# Side-chain edits in a minibinder against a recombination protein

The target was a recombination protein, or possibly one domain of it: MHTETKHTKIPARVMAAVALRDSVNGPATCIICGAPGGPWCHVVRRSQGGRGDTERNIVTLCYECHYAFDEGLFMERLKPLGFECQQDVVDSVEEYIKGSYPDWTRESVTYHKWGDFSR

The starting design was a minibinder of 70 residues: MSKEMEESLHATLVYVKTMATHLDEEKAELFKEEASKELIEIAQNSKSLEEMDERVQEMYESQFAKFGLN

Here is the predicted structure of the unmutated complex.
């Protein structure tokens, strides 16, 4: 259980910023397959301390691509798009984010409590 | 209205369009019309980005509850 839910929760302003980034001339669409989706999917998971308060850690994914990213499910529909396994989806999402933010790292969007480093 | 507020309004209107995709066609059109009208009024009447963000959050909570998006 994580104690940093305040930092992993997504404010509406971040959802709006993500929706704008992940759109062309309409609503935001899934960055993997182009279907309708929501701008509320953490790149670094909440359970791993992934921040919700920055668009750098949030992407728009449809329901099935979100499960493919998180769990490796529904991969059969993604094979025609060139995704053979969950890691291919993960890599594609991170490549997309790095395209927007070239200095992006997983650490840059992860919150860690002080106690993790024992000083 | 400041440049930051204009940009926020644009992003927010795209988010409204995005949320509308989770409703059937009739409800989606009603939601887009009502939420967009409220957002424009909020942007025109807010004196700062902070005030606008707070009022937009309240509008989302009201509108999402009304249309079952929460």
């Amino acid at each position: 259980m994580h104690t940093e839910t305040k930092h992993t929760k997504i404010p509406a302003r971040v959802m709006a910023a993500v929706a704008l980034r992940d759109s062309v001339n309409g609503p935001a669409t899934c960055i993997i397959c182009g279907a309708p989706g929501g701008p509320w999917c953490h790149v670094v998971r909440r359970s791993q301390g992934g921040r919700g308060d920055t668009e750098r850690n949030i992407v728009t994914l449809c329901y099935e691509c979100h499960y493919a990213f998180d769990e490796g499910l529904f991969m059969e529909r993604l094979k025609p798009l060139g995704f053979e396994c969950q890691q291919d989806v993960v890599d594609s999402v991170e490549e997309y984010i790095k395209g927007s933010y070239p200095d992006w790292t997983r650490e840059s969007v992860t919150y860690h409590k002080w106690g993790d480093f024992s000083r | 209205m400041s440049k930051e507020m204009e940009e926020s309004l644009h992003a927010t209107l795209v988010y409204v369009k995005t949320m509308a995709t989770h409703l059937d066609e009739e409800k989606a059109e009603l939601f887009k019309e009502e939420a967009s009208k409220e957002l424009i009024e909020i942007a025109q009447n807010s004196k700062s980005l902070e005030e606008m963000d707070e009022r937009v959050q309240e509008m989302y909570e009201s509108q999402f509850a009304k249309f079952g998006l929460n």

All structures and binding outcomes described here were computed, and none was measured.

The site comprised a target helix bearing A12, M15, A16, A19 and L20, a loop containing P27 and A28, and a patch formed by P39 and the strand residue W40. In the starting design, binder helix 1 placed A11, V14 and Y15 against the target helix, K17, T18 and T21 against the loop, and M19 and H22 against target W40. From binder helix 3, Q57 and Y60 reached target A12.

Each mutant was made from the current lead, meaning the best design up to that point, and was compared with it. Edits were carried forward only when a mutant became the lead.

## 1. K17F

K17F was predicted to bind far worse than the starting design. Binder K17, on helix 1, had rested against target P27, whereas the mutant could not be placed reliably on the target. Aromatic rings often pack well on proline, but here a rigid ring may have been harder to fit than the flexible lysine chain.

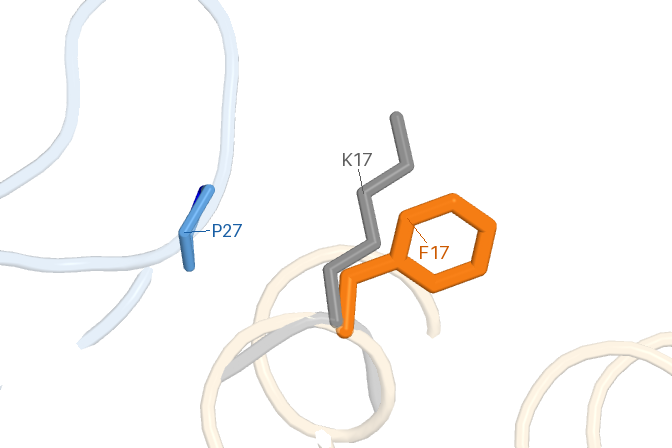
K17F is overlaid on the earlier design's pose near target P27, with the old side chain gray, the new one orange and the target's residues blue. Here and below, any dashes link polar atoms that lie close in one sampled model; the text follows the consensus of the predictions, so the two can differ.

## 2. Y15F + T18V

Y15F + T18V was expected to reduce affinity greatly. On binder helix 1, Y15 had contacted target M15, A16, A19 and P39, while T18 had lain against target P27 and A28 and hydrogen-bonded to the A28 backbone. No dependable arrangement emerged for the mutant. Both edits removed a hydroxyl while roughly preserving shape. Valine's inability to make the threonine's hydrogen bond was a plausible cause, although neither edit was tested alone.

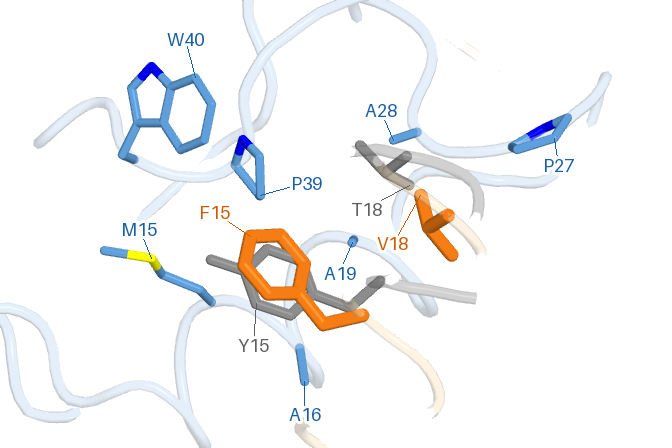
Y15F + T18V is shown with target M15, A16, A19, P27, A28, P39 and W40.

## 3. H10F

With H10F, the design was predicted to bind worse. Binder H10, on helix 1, had only grazed target L20, and phenylalanine made fuller contact with it. Pairing two hydrophobic side chains would ordinarily look attractive, so the contacts did not explain this result.

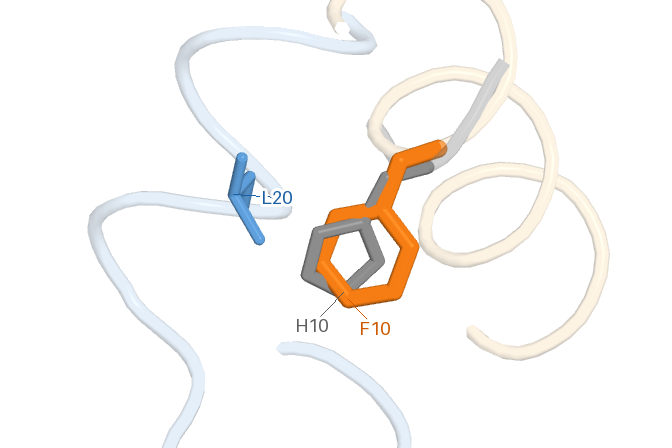
H10F is shown beside target L20.

## 4. T18F + H22N

The T18F + H22N mutant was predicted to bind much worse. Binder T18 had hydrogen-bonded to the target loop at A28, and binder H22 had leaned on target W40. The mutant's position was too uncertain to read contacts from. Phenylalanine added bulk without a hydrogen-bonding group, and asparagine offered the tryptophan no ring to pack against, so either edit could have contributed.

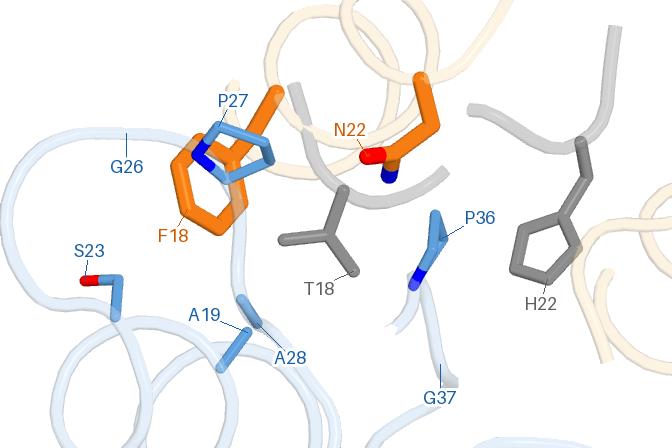
T18F + H22N is shown among target residues including G26, P27, A28 and G37.

## 5. V14A

V14A was expected to reduce affinity sharply. Binder V14, in the middle of helix 1, had nestled against target A19 and L20, and with alanine there the model found no convincing complex. Removing two methyl groups probably left this hydrophobic patch poorly filled.

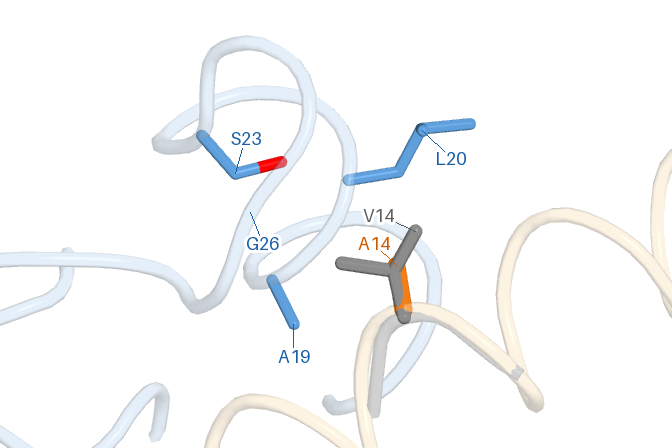
V14A is shown with target A19, L20, S23 and G26.

## 6. H10K + L30E

H10K + L30E was predicted to bind far worse, leaving the starting design as the current lead. Binder H10 had brushed target L20, while L30, on binder helix 2, had made no consistent contact with the target. The mutant had no well-defined placement. A charge in place of leucine might have disturbed the packing of the binder's own helices, but this pair of edits could not establish that.

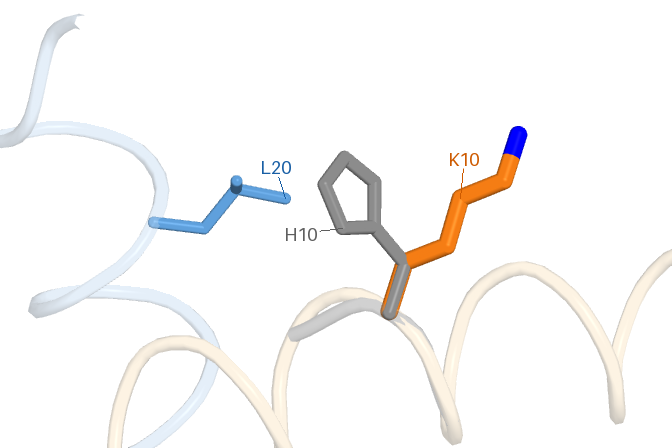
H10K is superimposed on the earlier design's pose next to target L20.

## 7. Q57E

Q57E was expected to enhance affinity greatly, and this mutant became the current lead. On binder helix 3, Q57 had simply packed against target A12, whereas E57 hydrogen-bonded to that residue's backbone. Backbone NH groups near the start of a helix often lack partners, and a carboxylate suits them well, which may explain the gain. Elsewhere, binder T18 lost its contact with target P27 but kept its bond to target A28.

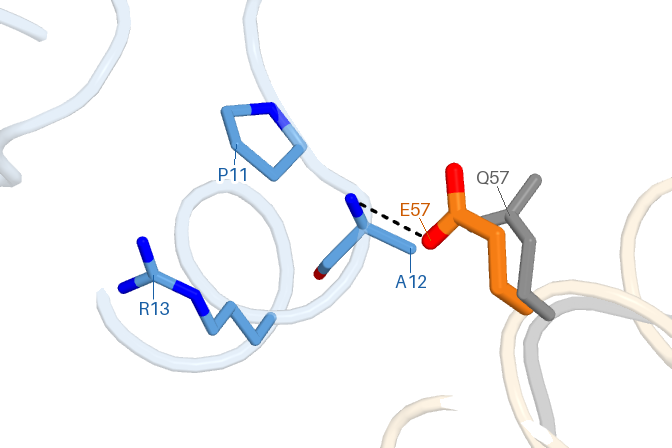
Q57E is shown with target P11, A12 and R13.

## 8. A11P + T18K

Adding A11P + T18K gave a design predicted to bind much worse than the current lead. On binder helix 1, A11 had sat against target A16 and L20, and T18 had bonded to the backbone of target A28. No trustworthy complex was obtained after the edits. Proline may have distorted the helix, and lysine was probably too long to reproduce threonine's close hydrogen bond.

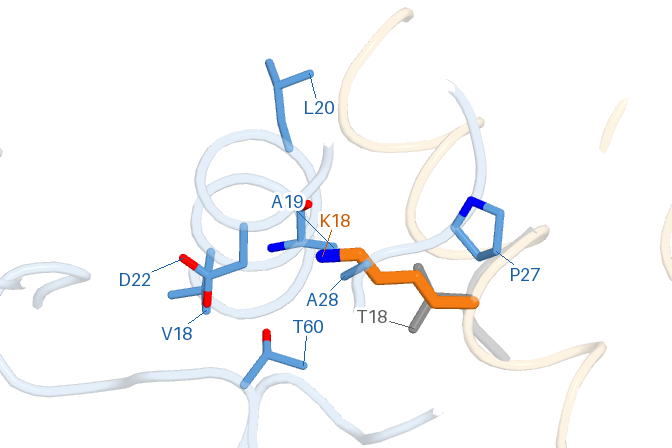
T18K is overlaid on the earlier design's pose among target residues including A19, D22, P27 and A28.

## 9. A11V + K17W

A11V + K17W was expected to reduce affinity by a wide margin. Binder A11 had fitted against target A16 and L20, and binder K17 against target P27, but the mutant settled into no clear position. Both edits added bulk, so crowding at either spot was a reasonable inference. The result also echoed K17F, the earlier aromatic substitution.

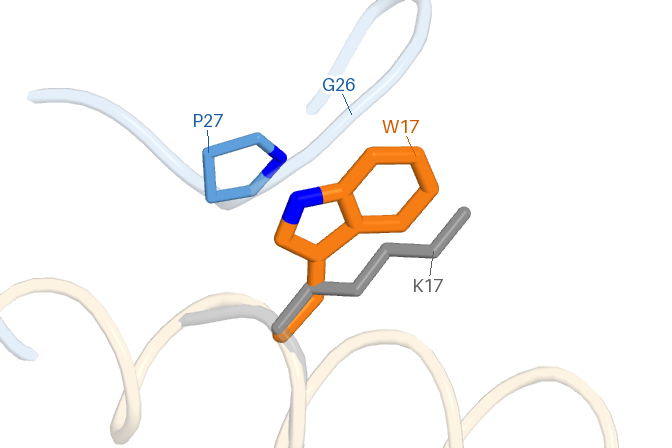
K17W is placed on the earlier design's pose beside target G26 and P27.

## 10. A11I + T18W

A11I + T18W was predicted to bind far worse. In the current lead, binder A11 met target A16 and L20 and binder T18 engaged target A28, but the mutant's contacts could not be assigned. Large side chains at these positions may have held helix 1 away from the target, and tryptophan also lacked threonine's hydroxyl.

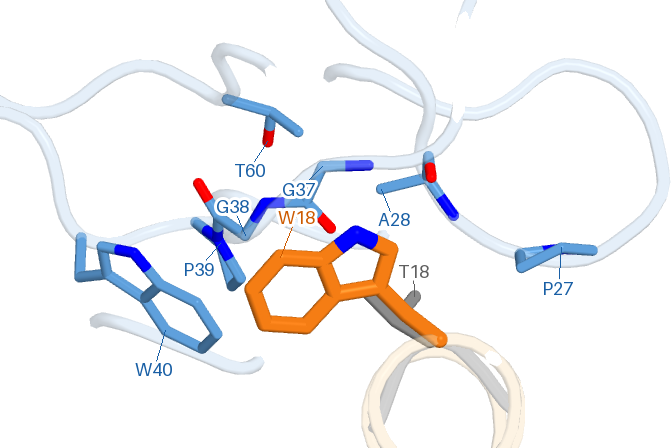
T18W is overlaid on the earlier design's pose near target residues including P27, A28, P39 and W40.

## 11. K17L + S48T

The K17L + S48T mutant was predicted to bind better, so both edits joined Q57E in the current lead. Binder K17 had packed on target P27, and L17 extended that contact to target G26. Leucine probably suited this glycine-proline surface because it was nonpolar without the bulk of an aromatic ring. Binder position 48, in a loop, made no lasting target contact before or after, which made K17L the likelier contributor without proving it.

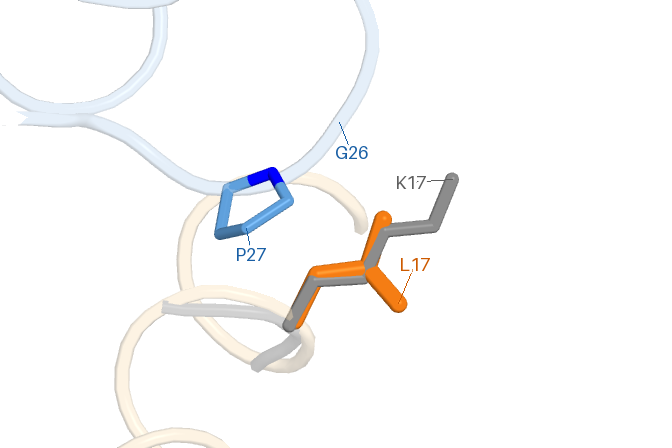
K17L is shown against target G26 and P27.

## 12. M19F

M19F was expected to reduce affinity severely. Binder M19, on helix 1, had lain against target W40, and the mutant yielded no reliable binding geometry. Methionine can bend to follow a tryptophan's surface, and the stiffer, wider phenylalanine may have been unable to do so here.

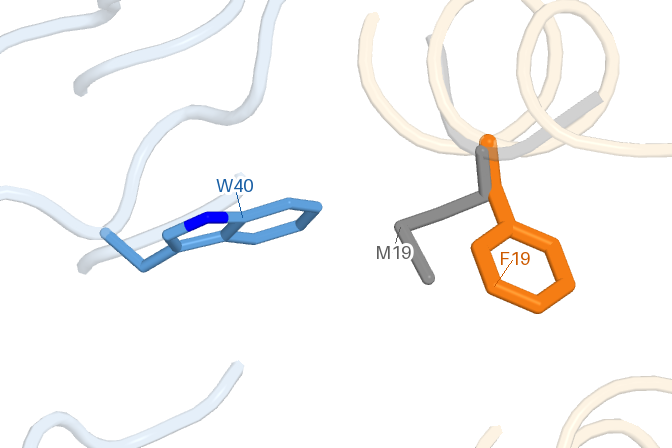
M19F is superimposed on the earlier design's pose beside target W40.

## 13. L17K + E57D

With L17K + E57D, the design was predicted to bind worse. Restoring lysine at binder position 17 kept the contact with target P27 but gave up target G26. Binder E57 only skimmed target A12 and R13 in the current lead's model, so its earlier hydrogen bond was not a constant feature. D57 did bond to the target A12 backbone. The decline fitted a preference for leucine at position 17, although a cost from the shorter acid could not be excluded.

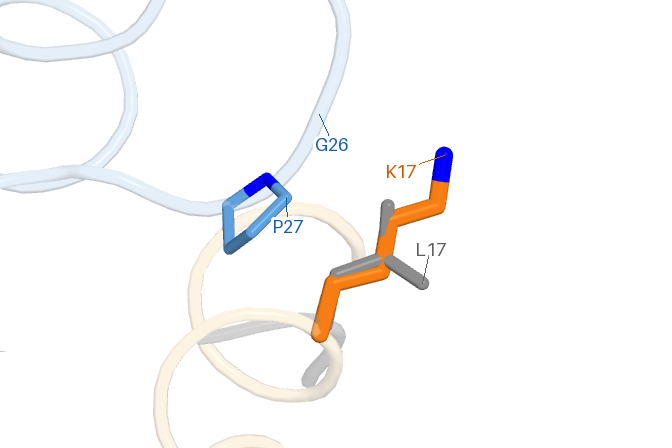
L17K is shown with target G26 and P27.

## 14. Y15N + E57D

Y15N + E57D was predicted to bind much worse. Binder N15 still touched target M15, A16 and A19 but fell short of target P39, which tyrosine had reached. Binder D57 packed on target A12 and bonded to its backbone, where E57 had made only light contact.

The changes spread along helix 1. Binder H10 lost its packing on target L20, while binder H22 left target W40 and moved its hydrogen bond from the backbone of target G37 to that of G38. The large tyrosine ring may therefore have helped seat the whole helix, though its effect was not separated from E57D.

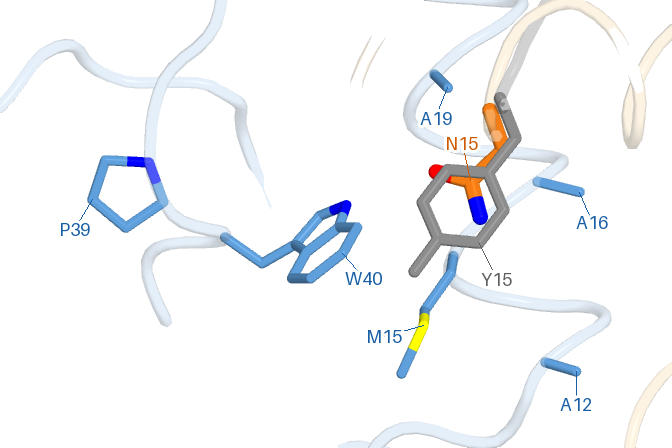
Y15N is shown with target A12, M15, A16, A19, P39 and W40.

## 15. H10K + T12N

H10K + T12N was expected to enhance affinity, and both helix 1 edits were carried into the current lead. Binder K10 packed on target L20, as H10 had in the preceding lead, presumably through the hydrocarbon part of its chain. Binder N12 sat against target A16, which T12 had scarcely reached. Elsewhere, binder D53 gained contact with target R13, and binder H22 lost contact with target W40.

A closer fit to the target helix may have outweighed that loss, but neither edit could be credited alone. The tolerance for K10 here also pointed to L30E as the likelier problem in mutant 6.

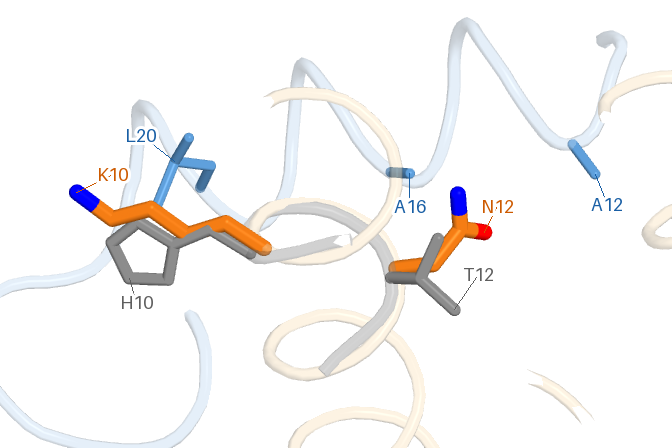
H10K + T12N is shown with target A12, A16 and L20.

## 16. A11I + T21S

A11I + T21S was expected to reduce affinity greatly. On binder helix 1, A11 had contacted target A16 and L20, and T21 had contacted target P27. The mutant could not be positioned with any certainty. Isoleucine may have crowded the target helix, while serine lacked a methyl group that could have packed against the proline.

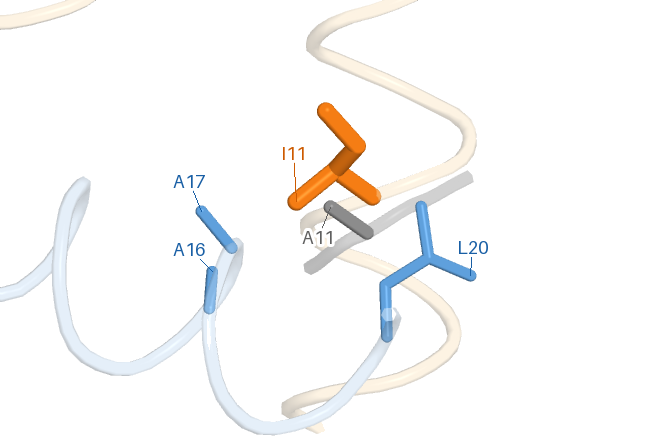
A11I is shown near target A16, A17 and L20.

## 17. A11I

On its own, A11I was predicted to bind far worse. The close fit of binder A11 against target A16 and L20 gave way to an unresolved complex. This edit was thus sufficient for a large predicted loss, and mutants 10 and 16 said little about T18W or T21S themselves. Most likely, the binder and target helices approached too closely here to admit a branched side chain.

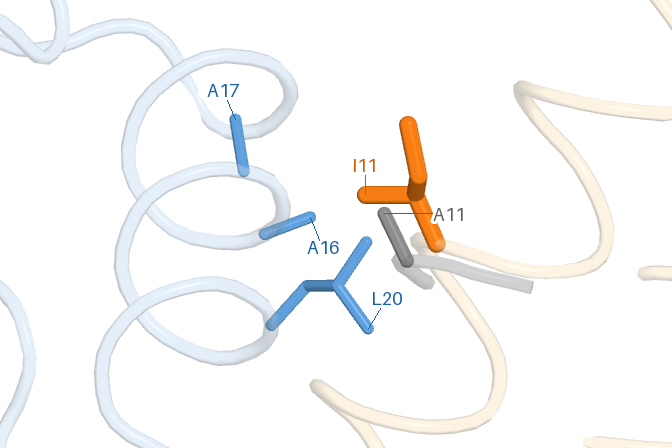
A11I is shown with target A16, A17 and L20.

## The design and its site

The best design overall was mutant 15, which carried H10K + T12N + K17L + S48T + Q57E: MSKEMEESLKANLVYVLTMATHLDEEKAELFKEEASKELIEIAQNSKTLEEMDERVEEMYESQFAKFGLN

It was predicted to bind far better than the starting design, and its interface was modelled with confidence.

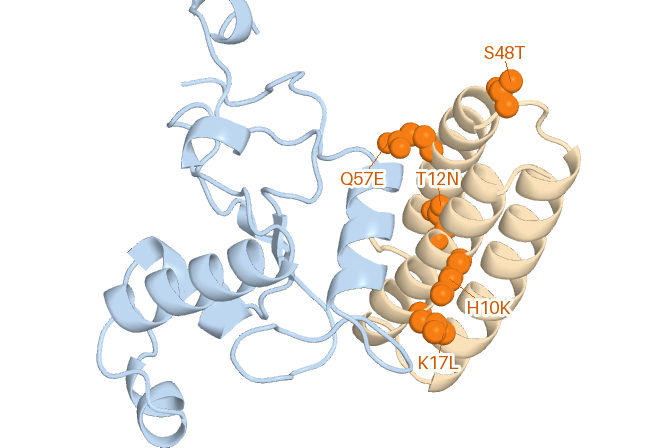
The whole final complex is shown with the target pale blue, the binder pale orange and the side chains that differ from the start as orange spheres.

Against the target helix, the predictions favored a closely fitted, mostly nonpolar face on binder helix 1. This meant a small alanine at position 11, valine at 14 to cover target A19 and L20, and a broad tyrosine at 15. Binder K10 and N12 were favored as a pair alongside them.

At the target loop, the preferred binder residues were leucine at 17 against target G26 and P27, and threonine at 18 to hydrogen-bond to the backbone of target A28. Binder T21 also touched this loop, though it was never varied alone. Against target W40, flexible methionine was preferred to phenylalanine at binder position 19. On binder helix 3, the predictions favored glutamate at 57 near the backbone of target A12, flanked by binder D53 and Y60.

The predictions argued against enlarging binder position 11, shrinking 14, or placing phenylalanine at 10, 17 or 19. Less directly, because those edits came in pairs, they also discouraged replacing binder Y15 or T18, putting proline into helix 1, or introducing a charge at binder L30.